# Varying a helical minibinder against Flavobacterium Peptidase M23

The binder covers a mostly helical face of Peptidase M23 from Flavobacterium; the target sequence may represent just one domain of the protein. One part of this face mixes hydrophobic and charged side chains along a helix. The other comprises a short loop and a polar helical stretch.

Target sequence: MNKSILILAIVAFTTFTSCRSAAQKETAAKNNFVDAKQDLQDTKIDNANQWIKFRAESQAKIADNEKRIAELKVRMNEPGKTFDGLYRTRIEKLESKNAELKSRLRNYDGNQTQWKTFKSDFNRDMNEIGNNIKDLFR

The starting minibinder has 83 residues and meets this face with two helices.

Starting sequence: SITMALIQAAKKLIRQVKENFAEINRLADLVNELSAEGNSGENQRRIREAERTIKRLEKEVEADLRAIARLFREIEERFRAAQ

Here is the predicted structure of the unmutated complex.
């Protein structure tokens, strides 16, 4: 009588312990998987935020260049100033290049994980425009 | 277990993606710095090399993300089958 109750308790305890160990391992695996998914999601979100910031900053630079080009056009017509015969052509080229960058930025629809090649090319051309504008204000 | 091995393989690929993003960011900053310094022939060579590397690493990231997606689907199916 008492031995049968003790044997059932021992069998139940050992069975429960084995099931609990397997359940603990499955839970650990599920937690590791959730962590991996979250880590990837966080990585993608950070990259997307960098893109959003880059786009906003580039849009502001384009607008600043438009303003500076408009100022160059005003200066070209100031009384008492003389400019070489290519000055107007250089201003018009810079305006066209700046508009092309504006179009590239507006039309970019590439994968958010591949935009750094676009950024590199875009920044190189932006720096060239900025330097040429400075030269014309001399 | 097989499922845990798949999870560890996915974690390794995620780590590689993060390392590649960090190197891409470093190279993009380098290109910006070199292009602001002017048009020396040496700067142009370094820019082209850095841009070539960025393109390669972006392709590696894309491939790794596809591999991670496949691993995640397999892991999810194994959890489902164990229910």
């Amino acid at each position: 009588m008492n031995k049968s109750i003790l044997i059932l308790a021992i069998v139940a305890f050992t069975t429960f312990t084995s099931c609990r160990s397997a359940a603990q391992k499955e839970t650990a695996a599920k937690n590791n998987f959730v962590d991996a998914k979250q880590d990837l999601q966080d990585t993608k979100i950070d990259n997307a935020n960098q893109w959003i910031k880059f786009r906003a900053e580039s849009q502001a630079k384009i607008a600043d260049n438009e303003k500076r080009i408009a100022e160059l056009k005003v200066r070209m017509n100031e009384p008492g100033k003389t400019f070489d015969g290519l000055y107007r052509t250089r201003i018009e080229k810079l305006e066209s290049k700046n508009a092309e960058l504006k179009s590239r930025l507006r039309n970019y629809d590439g994968n958010q994980t591949q935009w750094k090649t676009f950024k590199s090319d875009f920044n190189r051309d932006m720096n060239e425009i900025g330097n040429n504008i400075k030269d014309l204000f001399r | 277990s097989i499922t845990m091995a798949l999870i560890q393989a996915a974690k390794k690929l995620i780590r590689q993606v993060k390392e590649n993003f960090a190197e891409i960011n470093r190279l993009a900053d380098l290109v910006n710095e070199l292009s602001a310094e002017g048009n020396s022939g040496e700067n142009q060579r370094r820019i082209r090399e850095a841009e070539r590397t960025i393109k390669r690493l972006e392709k590696e990231v894309e491939a790794d993300l596809r591999a991670i997606a496949r691993l995640f689907r397999e892991i999810e199916e194994r959890f489902r089958a164990a229910q």

All structures and effects on binding described here are computed, and none has been tested experimentally. Each variant is built on the best design so far, the reference, and compared with it. Swaps always refer to the binder.

## 1. I75V

I75, in the binder's second helix, rests against the target's F33. With I75V, predicted binding is level with the starting design. Valine still reaches the ring, so the extra carbon of isoleucine seems dispensable. The swap is not kept.

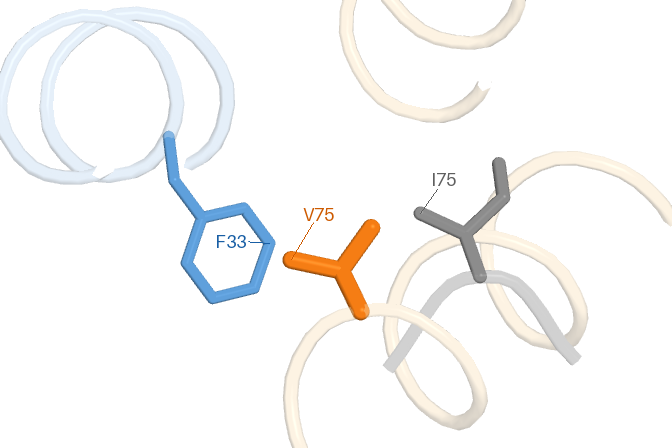
I75V beside target F33, with the old side chain in gray, the new one in orange and target residues in blue. Dashes in these pictures mark polar contacts in a single prediction; only those that persist from model to model count as bonds in the text.

## 2. I7M/E76D

Binder I7, in the first helix, lies against target A29, N32 and F33, while E76, in the second, also touches F33. The pair is predicted to weaken binding and is dropped.

Methionine keeps target N32 and F33 but leaves A29, and binder K11 and F72 lose touch with target A36. Aspartate keeps F33 and adds a salt bridge to target K37. A flexible methionine may fit less snugly than a branched isoleucine, though the two swaps cannot be separated here.

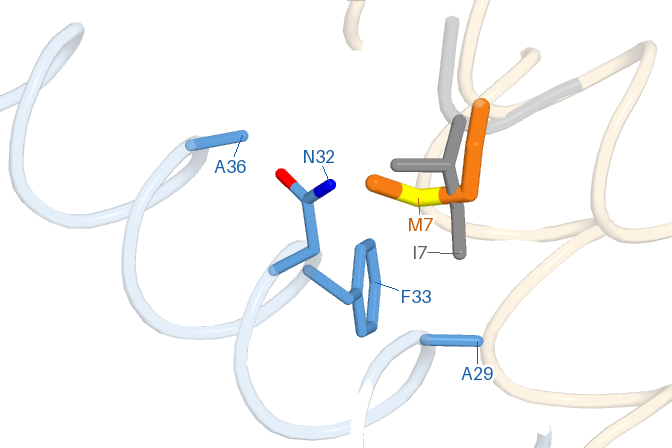
I7M with target A29, N32, F33 and A36.

## 3. I75V/E76S

Binder I75 and E76 both contact target F33. Shortening them together moves predicted binding in neither direction. Valine holds its contact while serine only grazes the ring, suggesting that the long glutamate contributes little. The starting design remains the reference.

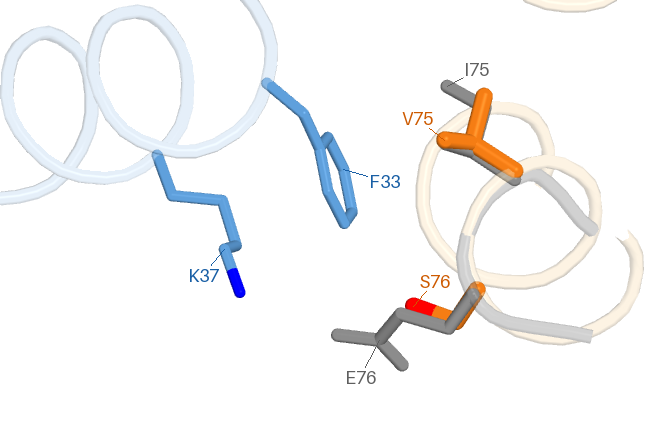
I75V/E76S with target F33 and K37.

## 4. I24T

I24, in the binder's first helix, leans on target K116, just past the loop. With I24T, predicted binding goes up, and this variant becomes the reference.

Threonine keeps the K116 contact, and new ones appear farther along the helix: binder A28 meets target K119, binder D29 forms a salt bridge with that lysine, and binder N32 reaches target N123. Threonine is branched like isoleucine but smaller and more polar, which plausibly lets the helix settle against this lysine-rich surface.

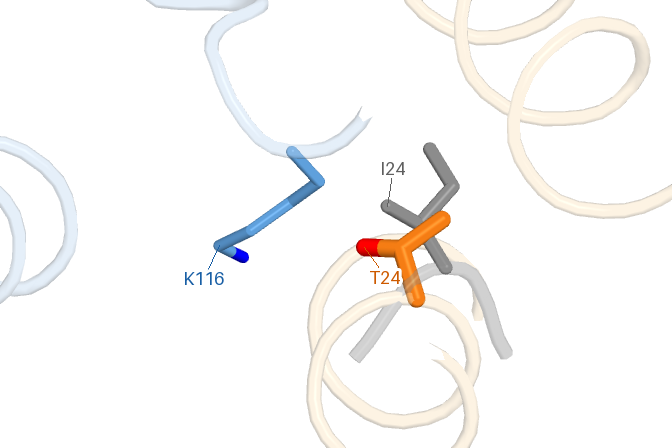
I24T beside target K116.

## 5. E58N

From the second helix, binder E58 contacts target Q114 and hydrogen-bonds to the backbone of W115, K116 and T117, as well as to the T117 side chain. E58N has no appreciable effect on predicted binding.

Asparagine keeps the T117 side-chain bond and turns to the backbone of target T113, which binder E62 now also engages. The rearranged polar contacts may offset those lost. Glutamate stays.

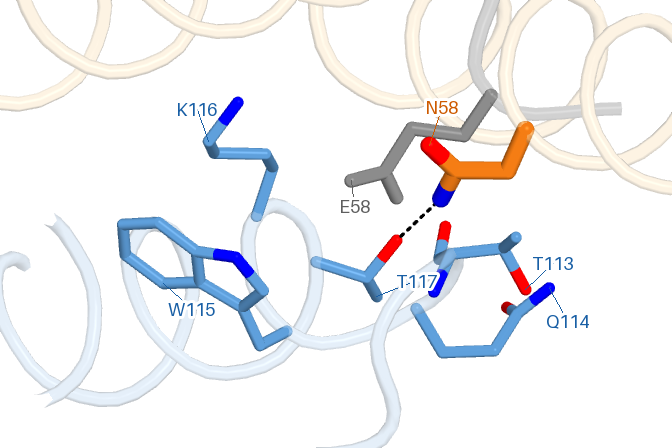
E58N with target T113, Q114, W115, K116 and T117.

## 6. E51S/I68F

Binder E51 hydrogen-bonds to target S120 and forms a salt bridge with R124, but also sits near the like-charged D121. Binder I68 touches target L40. For the pair, the net predicted change is negligible, and neither swap is kept.

Serine only brushes target S120 and R124, while phenylalanine contacts target F33 instead of L40. Removing the glutamate gives up an attraction and a repulsion together, which may roughly cancel.

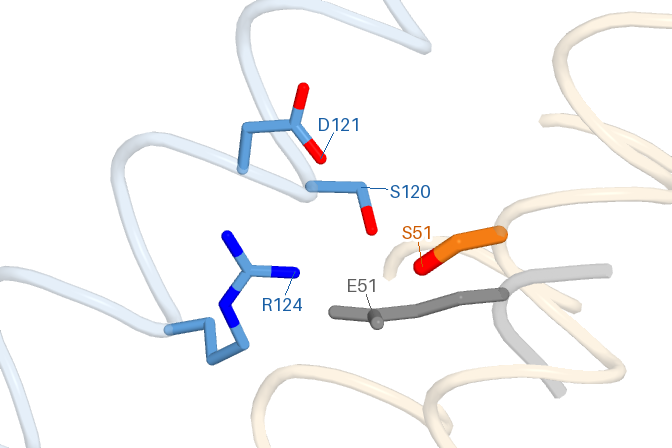
E51S with target S120, D121 and R124.

## 7. F72W

Binder F72, in the second helix, spans target F33, A36, K37 and L40. With F72W, modelled binding is flat against the reference. Tryptophan keeps all but L40, and binder E76 gains a salt bridge to target K37. The larger ring apparently fits without offering an advantage, so it is not adopted.

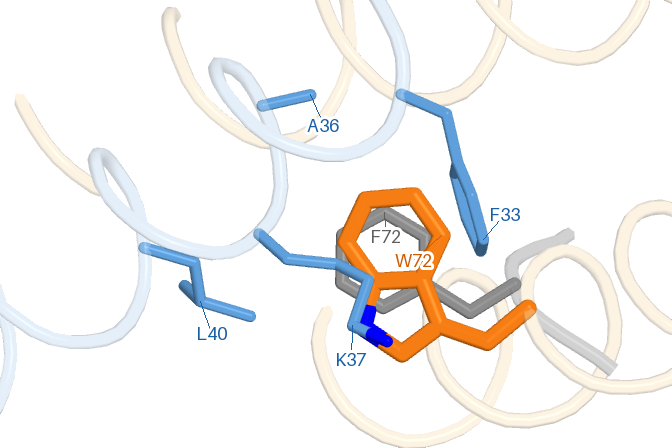
F72W with target F33, A36, K37 and L40.

## 8. F72N

The same phenylalanine, covering the target from F33 to L40, now becomes a small polar residue. F72N is predicted to leave binding essentially unchanged.

Asparagine gives up target A36 and L40 but still touches F33 and hydrogen-bonds to K37. Binder A10 and I14 pick up target F33 and K37, respectively, perhaps compensating. An aromatic ring seems optional here, although the reference retains it.

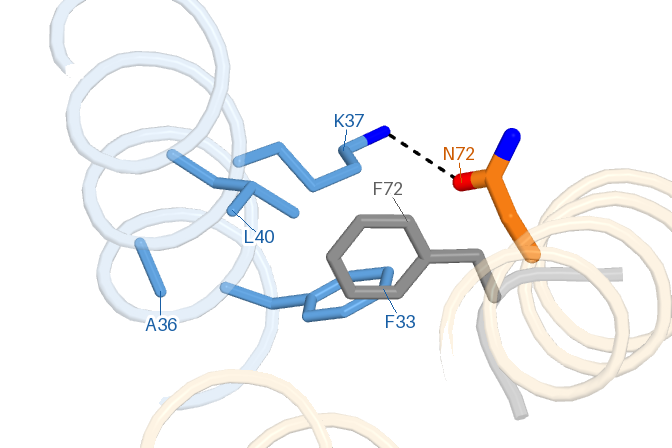
F72N with target F33, A36, K37 and L40.

## 9. F79K

Near the binder's C-terminus, F79 lies over target A29, K30 and F33. The predicted effect of F79K points neither up nor down. Lysine makes no lasting contact, while binder E76 pairs with target K37. Either the ring adds little at this edge of the interface or the salt bridge makes up for it. The reference stands.

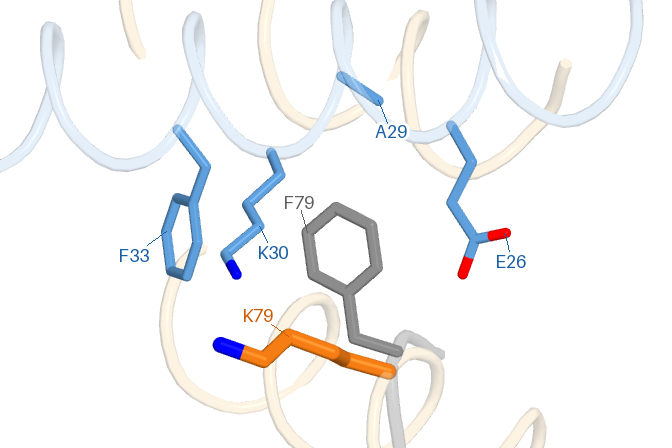
F79K with target E26, A29, K30 and F33.

## 10. D29E/F72T

Binder D29 forms the salt bridge to target K119, and F72 covers target F33, A36, K37 and L40. With both swapped, computed binding stays level, and the pair is set aside.

Glutamate loses the bridge, and threonine keeps only F33 and K37, although binder L65 now reaches target L40. Position 72 again looks permissive. The result also suggests that the D29 bridge alone does not explain the gain from I24T.

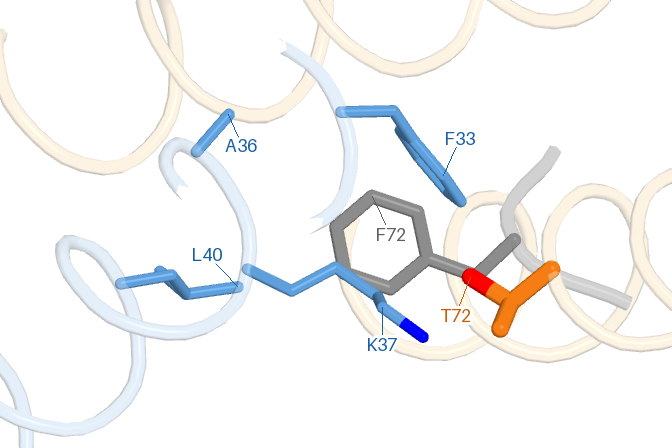
F72T with target F33, A36, K37 and L40.

## 11. Q8A

Q8, in the binder's first helix, only skims target N32. Q8A is expected to make no real difference to binding. Alanine has no persistent contact, consistent with a peripheral position. The salt bridge from binder E76 to target K37 appears once more without an accompanying gain. Glutamine stays.

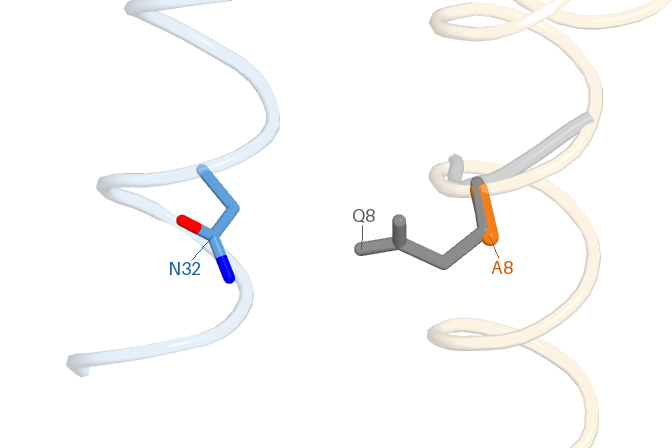
Q8A near target N32.

## 12. I47T/E51D

Binder I47 is at the margin of target R124, while E51 bonds to target S120 and R124 close to D121. Taken together, the swaps give no predicted shift in binding.

Threonine makes fuller contact with the arginine, and aspartate reproduces the glutamate's interactions, including the unfavorable proximity to D121. The charge balance is probably much as before. Neither swap is carried forward.

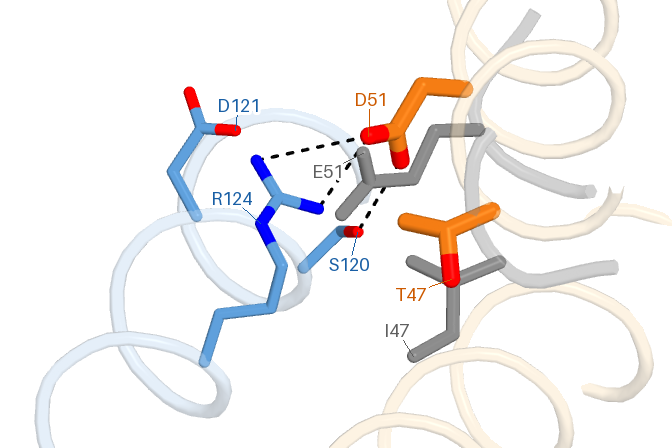
I47T/E51D with target S120, D121 and R124.

## 13. N25L/N32S

Both asparagines are in the binder's first helix. N25 hydrogen-bonds to target Q50 and K116; binder N32 touches target N123 and bonds to N127 through both side chain and backbone. With N25L/N32S, predicted binding rises, making I24T/N25L/N32S the reference.

Leucine trades the hydrogen bonds for packing against target Q50 and K119. Serine keeps the N123 contact and the backbone bond to N127, and binder E62 gains a hydrogen bond to target T113. Covering the aliphatic parts of glutamine and lysine may be worth more than hydrogen bonds that compete with water, but neither swap is tested alone.

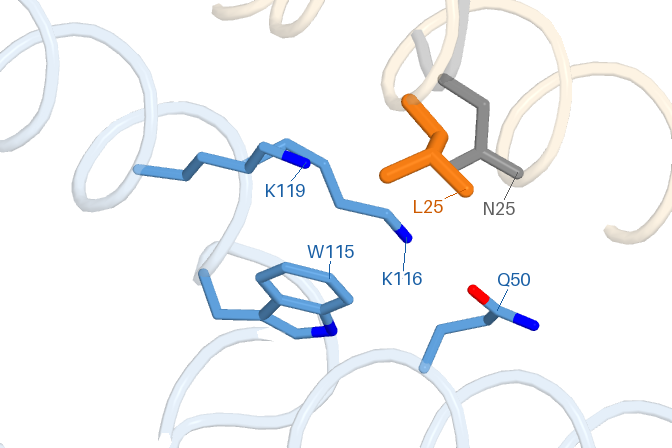
N25L with target Q50, W115, K116 and K119.

## 14. I7L/L25P

Binder I7 contacts target A29, N32 and F33, and L25 lies against target Q50 and K119. I7L/L25P is predicted to reduce binding and is discarded.

Leucine at position 7 loses A29, just as methionine did, and binder K11 loses its packing against target N32 and A36. Proline leaves Q50 and K119 for target K116. It also lacks the backbone NH that helical hydrogen bonding needs, so it may distort the first helix. Either swap could be responsible.

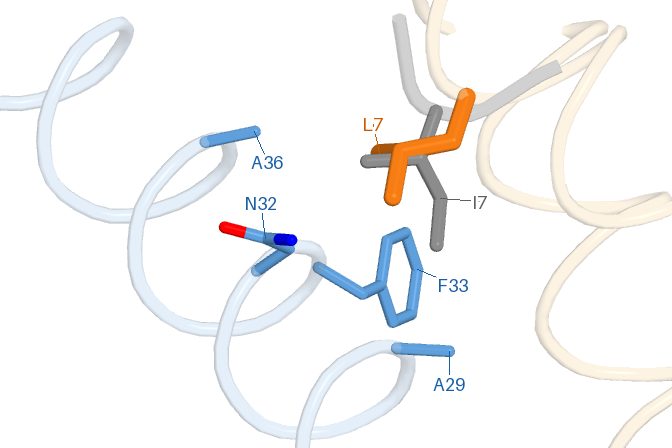
I7L with target A29, N32, F33 and A36.

## 15. A36V/V61L

Binder A36 makes only glancing contact with target N127 and N131, and binder V61 touches target T113. Enlarging both sends predicted binding neither way. Valine now rests on N127, leucine stays on T113, and binder T24 gains a hydrogen bond to target K116. Extra hydrophobic bulk seems to earn little against these polar partners, and the reference is unchanged.

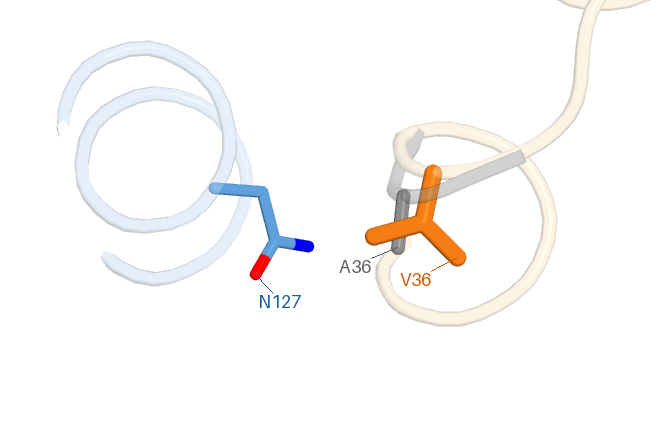
A36V beside target N127.

## 16. T24H/I75L

Binder T24 sits against target K116, and I75 against target F33. With T24H/I75L, predicted binding falls sharply, and the variant is dropped.

Histidine keeps K116 and hydrogen-bonds to the backbone of target T117, while leucine keeps F33. However, binder L25 loses target Q50, binder V31 loses target R124, and binder M4 loses target N32. A bulky ring at position 24 may unseat the helix, which would fit the earlier gain from a smaller residue. Position 75 tolerated valine, but a contribution from leucine cannot be excluded.

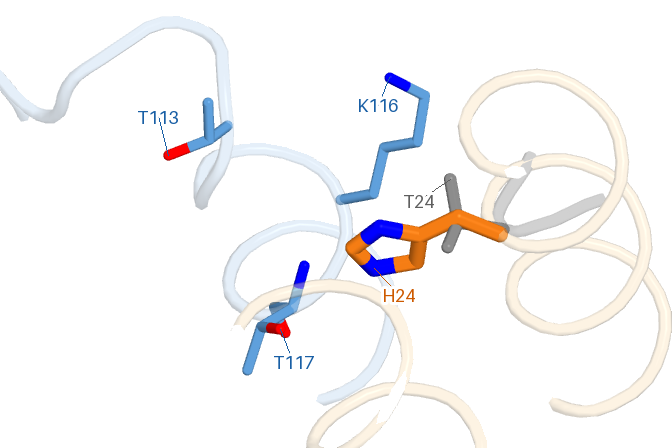
T24H with target T113, K116 and T117.

## 17. E76D/F79W

Binder E76 touches target F33, and F79 covers target E26, A29, K30 and F33. The pair has no clear effect on predicted binding and is not kept. Aspartate retains F33, and tryptophan retains everything except E26. Since E76D is tolerated here, I7M becomes the likelier cause of the loss in variant 2.

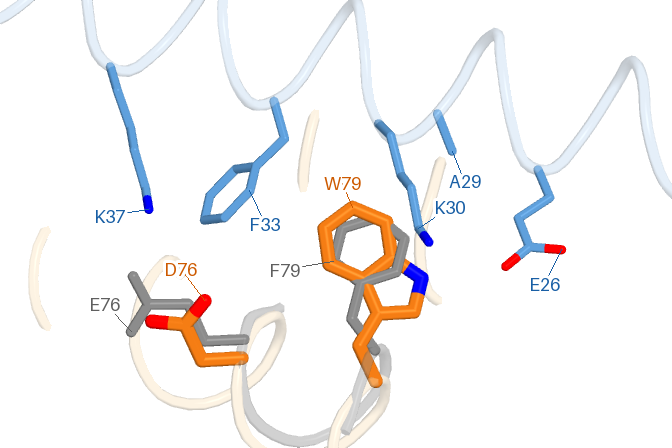
E76D/F79W with target E26, A29, K30, F33 and K37.

## What this target wants from a binder

The best design carries I24T/N25L/N32S. It is predicted to bind far better than the starting design, and its interface is modelled with confidence.

Final sequence: SITMALIQAAKKLIRQVKENFAETLRLADLVSELSAEGNSGENQRRIREAERTIKRLEKEVEADLRAIARLFREIEERFRAAQ

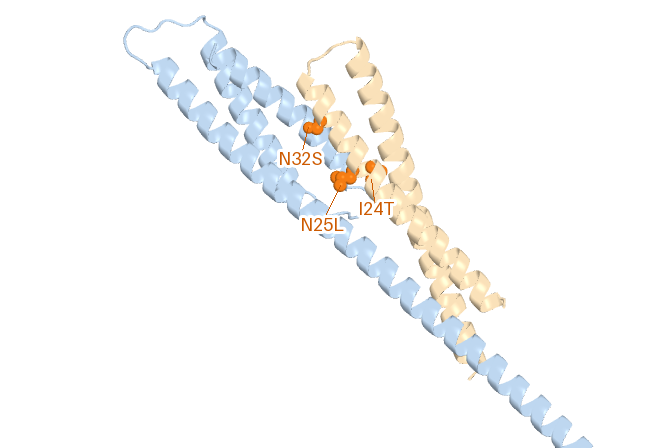
The final complex, with the target in pale blue, the binder in pale orange and side chains that differ from the start as orange spheres.

The predictions favor a close fit between the binder's first helix and the target surface around Q50 and K116 to N127. At binder position 24, they prefer small, polar threonine to isoleucine. They also favor leucine at 25, against target Q50 and K119, in combination with serine at binder position 32, beside target N123 and N127.

On the target's other helix, binder I7, I14 and F21 provide hydrophobic cover from A29 to N47, supported by binder K11 bonding to target N32 and binder K18 pairing with target D39. Isoleucine looks the safest choice at 7, since both variants replacing it score lower in prediction; the others are never swapped.

The binder's second helix appears more forgiving. Polar residues at 58 and 62 engage the target loop, and an acid at 51 pairs with target R124 but seems replaceable. Positions 72, 76 and 79, around target F33, accept very different side chains, and 75 accepts isoleucine or valine. Larger rings there, or a salt bridge to target K37, bring no predicted gain.

The predictions argue against a bulky residue at binder position 24, proline at 25, and methionine or leucine at 7, with the caveat that each was tried only alongside another swap.